# Fitting a minibinder to a helical patch on an oligoribonuclease

How can a small protein grip a surface where oily side chains lie beside charged and hydroxyl groups? It must cover the former without depriving the latter of polar partners. A helical patch on a probable oligoribonuclease from Anoplura poses this problem to a 63-residue minibinder.

Target: MNKYVWIDLEMTGLDPNTDTILEVACLITTPDMKPFDAGINLVIHQEKRVLDSMNEWCMEHHTESGLVEACKASNITLSEAEARVYKYILGHSCKAGRNYLAGNSVHTDLLFLKKYMPSVASTLHYRILDVSSIKIIATDWFGTNVEINKKKTHRALDDIKESIQELQNYRSTIFK

Starting binder: VSKSKDPAERLRETLAIVRDPDAPDSDFMDGLEFLVLMAVGPGSEEADQALVEAIDARRKARQ

Predicted structure:
Amino acid sequence: MNKYVWIDLEMTGLDPNTDTILEVACLITTPDMKPFDAGINLVIHQEKRVLDSMNEWCMEHHTESGLVEACKASNITLSEAEARVYKYILGHSCKAGRNYLAGNSVHTDLLFLKKYMPSVASTLHYRILDVSSIKIIATDWFGTNVEINKKKTHRALDDIKESIQELQNYRSTIFK
Amino acid sequence: VSKSKDPAERLRETLAIVRDPDAPDSDFMDGLEFLVLMAVGPGSEEADQALVEAIDARRKARQ
């Protein structure tokens, strides 16, 4: 049985060659989007130099959400975060590579996962479930009559829960 | 012919593999999977630490 591996990353920017991960959240659901548990959310320690290198928009965004201060306070390394997410995923899956990566614009997250958390990336099916792709056709085919208002909650696990709600709304309104 | 090994012997062999910077990726990933199995069972704290250390060492070797 396939499972959805919902992942959201907060990052210093959008370029995996120069940017890094600040926060990772993961939540495993059935294809019916029923969660097995509360999920996992880890803030990764980053040096002040790394945090100060962000552009103005990222710095303001992550300061407002509290993530900058949380990164300074965290004792969790990137390697520990990778290990814990990998263990979490394997705890819900008997077969590597059968689980779809799910989220909004999650192809970007996949690039960062392949670079910074390759063990996590290895557990995923090559196909992704990108709610943003469904958003595109929902808008183009149904116009504004399927408006999904998301309140940006500033943090990775909450963003996952909003993505799940968004997909549920599409299922109930345009996939009937 | 049985191919079963006791868990302690499998752990020693797994640690040798995941600590080897030249181990093929498939062998390394098999080793990580075994460490996760040990980490959810008895004696899990040692296996959890070994998992983190293996991942960290591999990252540093591949930088």

All structures and outcomes here are computed, and none has been checked by experiment. Each step mutates the parent sequence, meaning the best design so far. Mutated residues are always the binder's, and their partners are the target's.

## Step 1

In helix 3, Asp48 forms a salt bridge with Lys87, and Leu51 packs against Ala83 and Tyr86. Arg59 touches Leu78, pairs with Glu82, and hydrogen-bonds to Ser79 and the Tyr116 backbone. What follows from changing aspartate 48 to glutamate, leucine 51 to valine and arginine 59 to serine?

Predicted affinity is far lower. Glu48 keeps the salt bridge and the binder's Glu33 gains one with Lys95, but Val51 only grazes Ala83 and Ser59 has no steady partner. Shortening those two side chains probably does the damage.

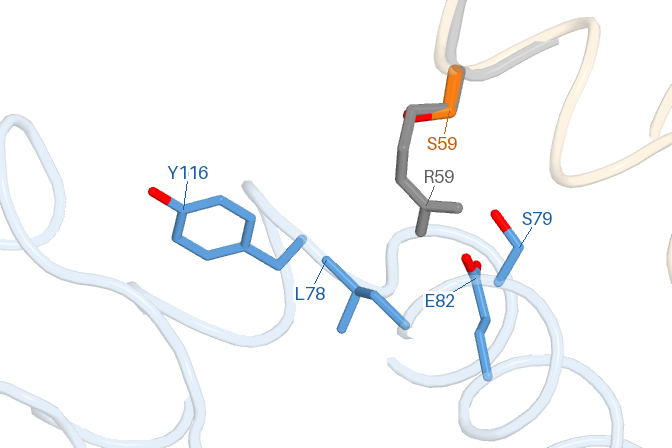
Arginine 59 to serine near Leu78, Ser79, Glu82 and Tyr116, with the old side chain gray, the new orange and target residues blue. Each close-up shows one of several predicted models, with close polar atoms joined by dashes; the description keeps to bonds found in a majority of the models.

## Step 2

What does arginine 59 to proline do alone, given that polar network?

It is predicted to impair binding. Pro59 holds no lasting contact, presumably because proline offers neither charge nor hydrogen-bond donors.

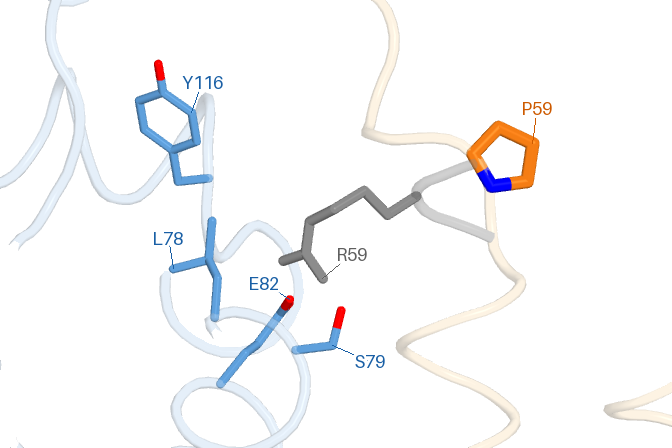
Arginine 59 to proline, with Leu78, Ser79, Glu82 and Tyr116.

## Step 3

Leu51 lies against Ala83 and Tyr86. How does the isomeric swap, leucine 51 to isoleucine, fare?

It is computed to be unfavorable. Ile51 keeps Ala83 but loses Tyr86, suggesting that a side chain branched nearer the backbone reaches the ring poorly.

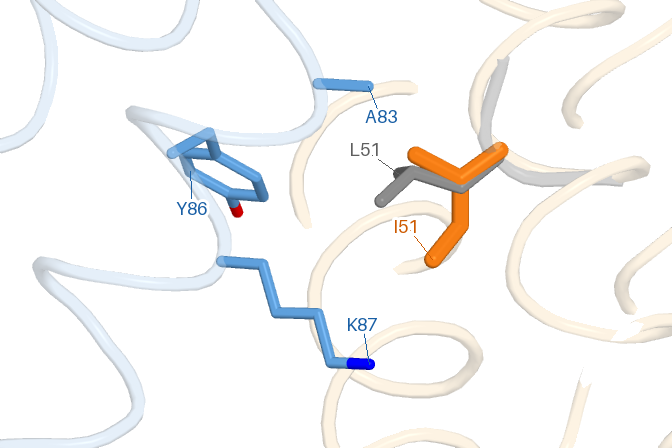
Leucine 51 to isoleucine, with Ala83, Tyr86 and Lys87.

## Step 4

In helix 2, Glu33 makes a backbone hydrogen bond with Tyr86, and Val36 touches Tyr86, Lys87 and Leu90. Val52 meets Glu80 and Ala83. What about glutamate 33 to lysine, valine 36 to tyrosine and valine 52 to lysine?

The variant comes out far behind in the prediction, with no reliable placement on the target. Tyr36 may crowd the interface, though either lysine could contribute.

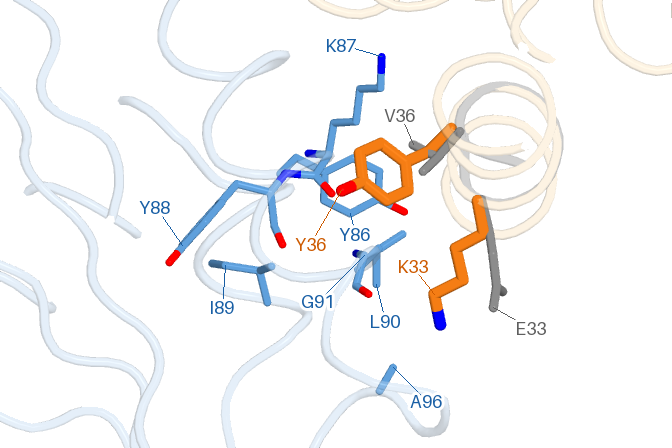
Valine 36 to tyrosine and glutamate 33 to lysine, overlaid on the parent's pose near Tyr86, Lys87 and Leu90.

## Step 5

Met29 rests on Tyr86 and Ser119, while Asp56 and Arg59 both hydrogen-bond to Ser79. What results from methionine 29 to lysine, aspartate 56 to serine and arginine 59 to glutamine?

Predicted affinity drops sharply, and the binding geometry becomes uncertain. Neutral glutamine cannot form the Glu82 salt bridge, one plausible cause among several.

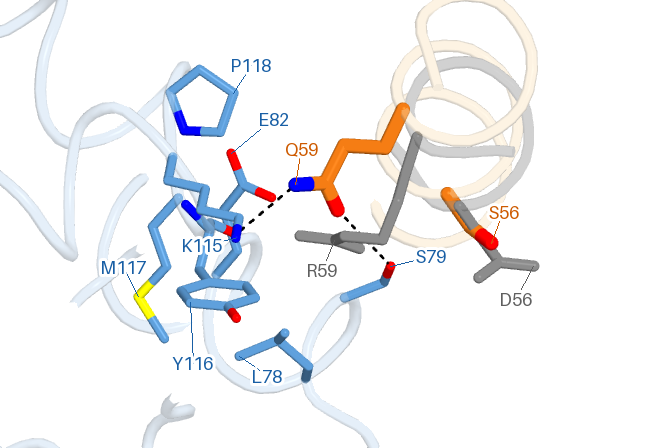
Arginine 59 to glutamine and aspartate 56 to serine, with Ser79, Glu82 and Tyr116.

## Step 6

Ile55 packs against Ser79, Glu82 and Ala83. How does isoleucine 55 to lysine suit these neighbors?

It is predicted to impair binding severely, and no convincing complex emerges. Despite the nearby glutamate, burying a charge here probably costs more than it returns.

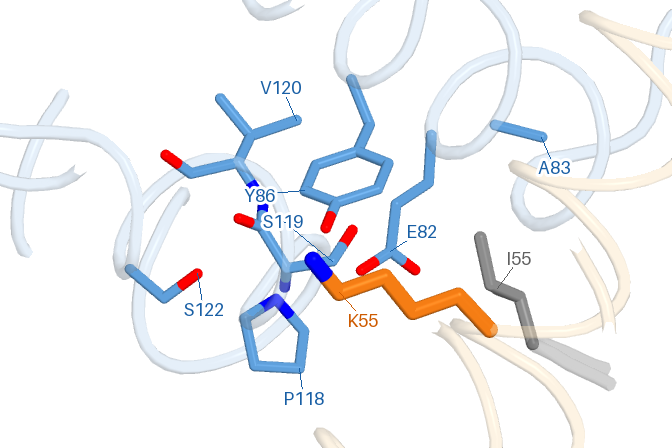
Isoleucine 55 to lysine, overlaid on the parent's pose near Glu82, Ala83 and Tyr86.

## Step 7

Met29 and Arg59 hold the contacts described above, while Ala39 brushes Lys87. What comes of methionine 29 to asparagine, alanine 39 to phenylalanine and arginine 59 to valine?

The combination is computed to be strongly unfavorable. Asn29 skims Tyr86 and Ser122, Phe39 finds no steady partner, and Val59 scarcely reaches Glu82. Losing the arginine's network again seems a likely contributor.

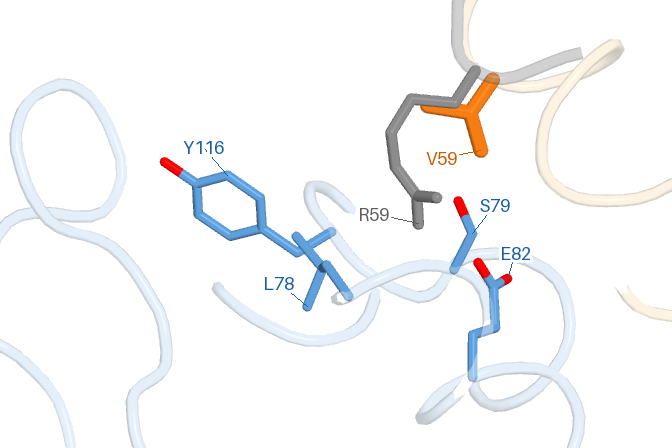
Arginine 59 to valine, with Leu78, Ser79, Glu82 and Tyr116.

## Step 8

Ala39 sits at the fringe, by Lys87. What is the effect of alanine 39 to arginine?

Predicted affinity is about unchanged, so the parent sequence stays. Arg39 makes no persistent contact and may simply face solvent. Met29 trades Tyr86 for Pro118, and Asp48 adds packing against Lys87.

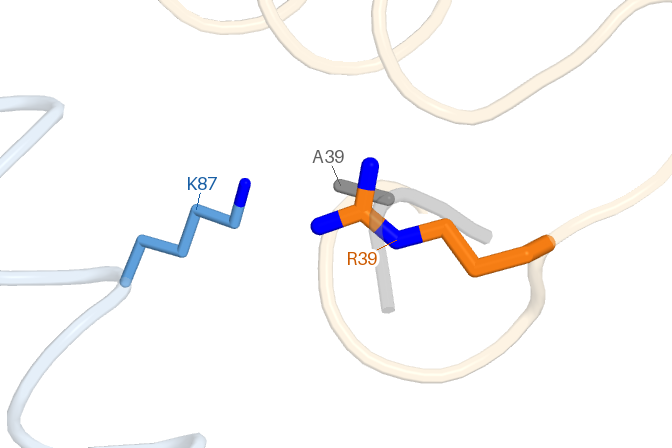
Alanine 39 to arginine beside Lys87, with the parent overlaid on the variant's pose.

## Step 9

Gly41, in helix 2, has no steady contact with the target. What does glycine 41 to phenylalanine do?

It is predicted to improve binding, and the variant becomes the parent sequence. Phe41 has no steady partner either, so contacts do not explain the gain. Replacing flexible glycine may stabilize the helix.

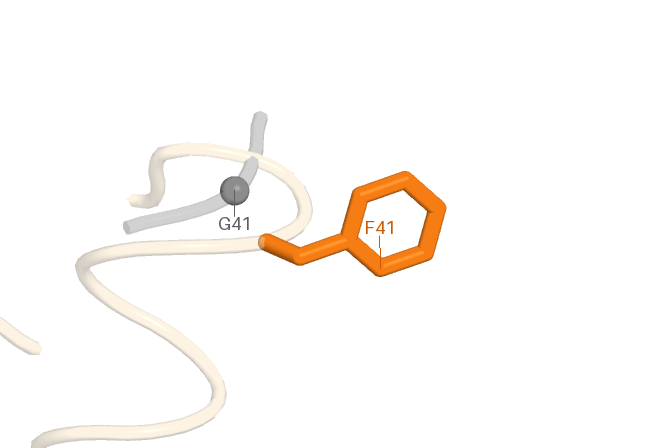
Glycine 41 to phenylalanine, with no target residue close enough to draw.

## Step 10

Val36 touches Tyr86, Lys87 and Leu90. How does valine 36 to alanine compare?

It comes out about level in the prediction and is not adopted. Ala36 retains only Tyr86, and Met29 loses that ring. Glu33 regains its backbone hydrogen bond and Ala39 settles against Lys87, perhaps compensating.

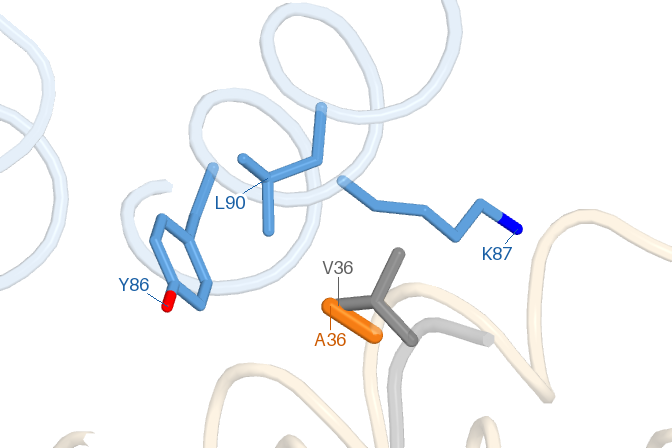
Valine 36 to alanine, with Tyr86, Lys87 and Leu90.

## Step 11

In the parent sequence, Glu33 only grazes Tyr86 and Leu90, Val36 keeps its contacts, and Glu45 has no steady partner. What about glutamate 33 to arginine, valine 36 to alanine and glutamate 45 to alanine?

The variant comes out ahead in the prediction, and all three mutations are carried forward. Arg33 makes the backbone hydrogen bond with Tyr86 and lies along Leu90, Ala36 touches Tyr86, and Ala45 stays clear. Leu37 gains Leu90, Phe41 gains Gly91 and Leu51 gains Lys87, while Met29 and Leu32 loosen from Tyr86 and Val52 leaves Ala83. Since Ala36 alone was neutral, the benefit probably involves the other mutations, perhaps through a reseating of helix 2.

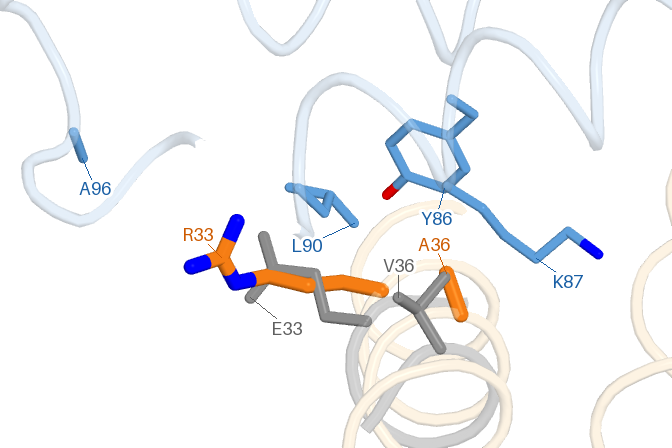
Valine 36 to alanine and glutamate 33 to arginine, with Tyr86, Lys87 and Leu90.

## Step 12

Leu32 now brushes Tyr86 and Ser119, Leu51 meets Ala83 and Lys87, and Ile55 covers Ser79, Glu82 and Ala83. What follows from leucine 32 to phenylalanine, leucine 51 to lysine and isoleucine 55 to lysine?

Predicted affinity is much lower, with no dependable docking. Lys55 did this alone in step 6 and may be sufficient here.

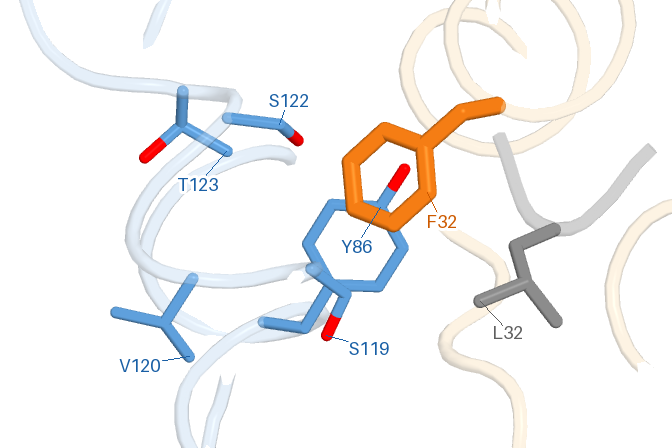
Leucine 32 to phenylalanine, overlaid on the parent's pose near Tyr86 and Ser119.

## Step 13

Ala36 touches Tyr86, Leu37 touches Leu90, and Leu51 spans Ala83 and Lys87. How do alanine 36 to serine, leucine 37 to arginine and leucine 51 to glutamine fare?

Together they are computed to be very unfavorable, leaving the binder's position unresolved. Each puts a polar group at a nonpolar contact, which likely weakens packing.

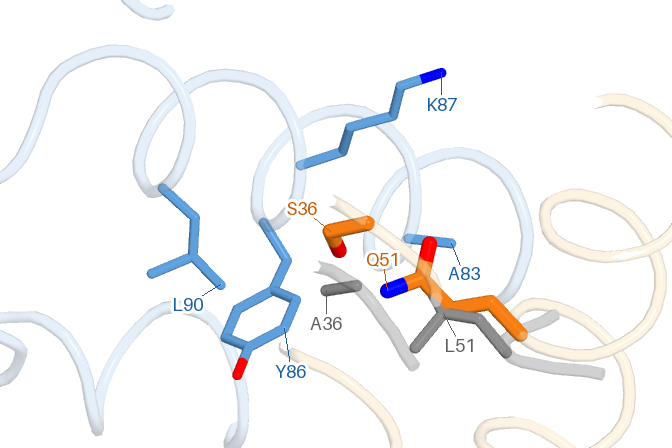
Leucine 51 to glutamine and alanine 36 to serine, with Ala83, Tyr86, Lys87 and Leu90.

## Step 14

Arg33 engages Tyr86 and Leu90, Ala36 touches Tyr86, and Asp48 packs and pairs with Lys87. What happens with arginine 33 to lysine, alanine 36 to serine and aspartate 48 to glutamate?

The variant falls far behind in the prediction. Lys33 keeps only Leu90, Ser36 still touches Tyr86, and Glu48 keeps only the salt bridge. Leu32 gains Tyr86 and Ala39 gains Lys87, but the contacts Leu37, Phe41 and Leu51 acquired in step 11 vanish. Even conservative swaps, combined, apparently shift the fit.

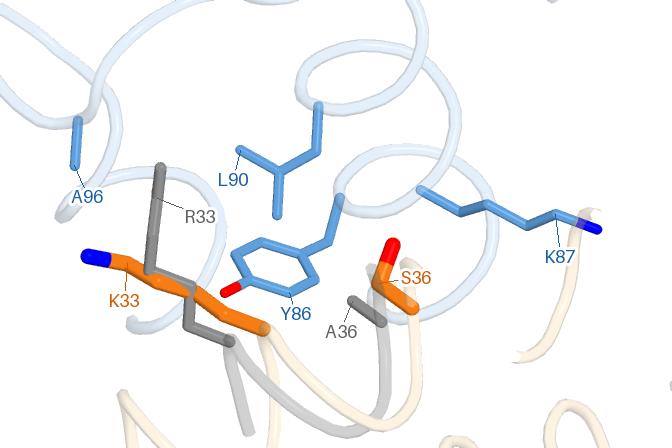
Alanine 36 to serine and arginine 33 to lysine, with Tyr86, Lys87 and Leu90.

## Step 15

Leu32 skims Tyr86 and Ser119, Leu37 rests on Leu90, and Ile55 lies across Ser79, Glu82 and Ala83. What about leucine 32 to lysine, leucine 37 to tyrosine and isoleucine 55 to valine?

They are predicted to impair binding greatly, and no trustworthy arrangement appears. Added charge, added bulk or reduced packing could each be responsible.

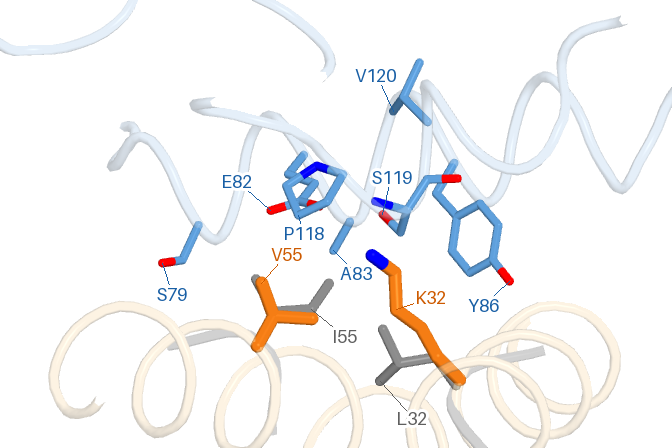
Isoleucine 55 to valine and leucine 32 to lysine, overlaid on the parent's pose near Glu82, Ala83 and Tyr86.

## Step 16

Lys5, in a loop, and Pro42, in helix 2, lack steady partners, while Ile55 keeps its usual ones. What results from lysine 5 to aspartate, proline 42 to aspartate and isoleucine 55 to methionine?

Predicted affinity is higher, and all three mutations are kept. Met55 holds Glu82 and Ala83 and trades Ser79 for Tyr86, while Phe41 leaves Gly91. Methionine's longer nonpolar reach may help, though the aspartates, neither in steady contact, could act indirectly.

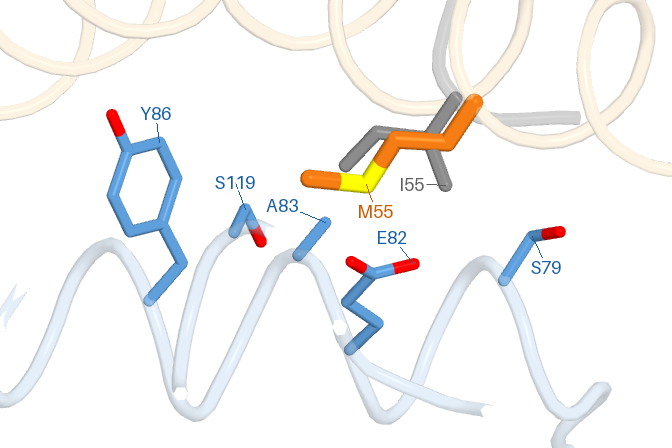
Isoleucine 55 to methionine, with Ser79, Glu82, Ala83 and Tyr86.

## What the predictions favor

The best design combines steps 9, 11 and 16. Its interface is modelled confidently, and its predicted affinity is far higher than at the start.

Final binder: VSKSDDPAERLRETLAIVRDPDAPDSDFMDGLRFLALMAVFDGSAEADQALVEAMDARRKARQ

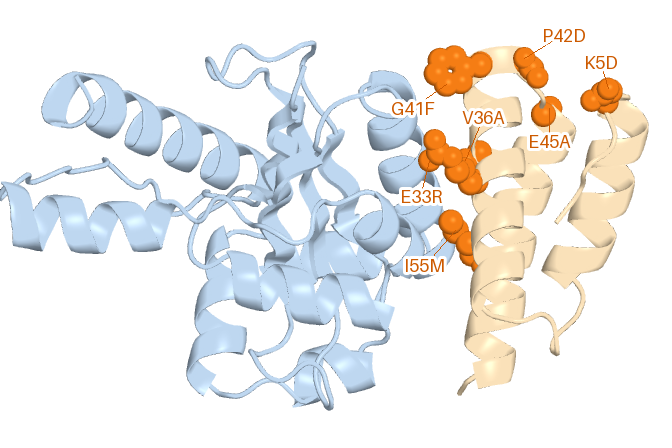
The final complex, with the target pale blue, the binder pale orange and mutated side chains as orange spheres.

The predictions favor a nonpolar center on helix 3, with leucine at 51 and methionine or isoleucine at 55 covering the target's Ala83 and its neighbors. Polar residues flank it: Arg59 engages Ser79, Glu82 and Tyr116, Asp56 bonds to Ser79, and Asp48 pairs with Lys87.

On helix 2, the favored design sets Arg33 and a small nonpolar residue at 36 against Tyr86, and Leu37 against Leu90. Phenylalanine beats glycine at 41 in the predictions, even without a steady contact.

The clearest changes to avoid are replacing Arg59, putting isoleucine at 51 and putting lysine at 55. Polar or bulky replacements at 32, 36 and 37, and polar ones at 51, also look risky, though that evidence comes only from combined mutations.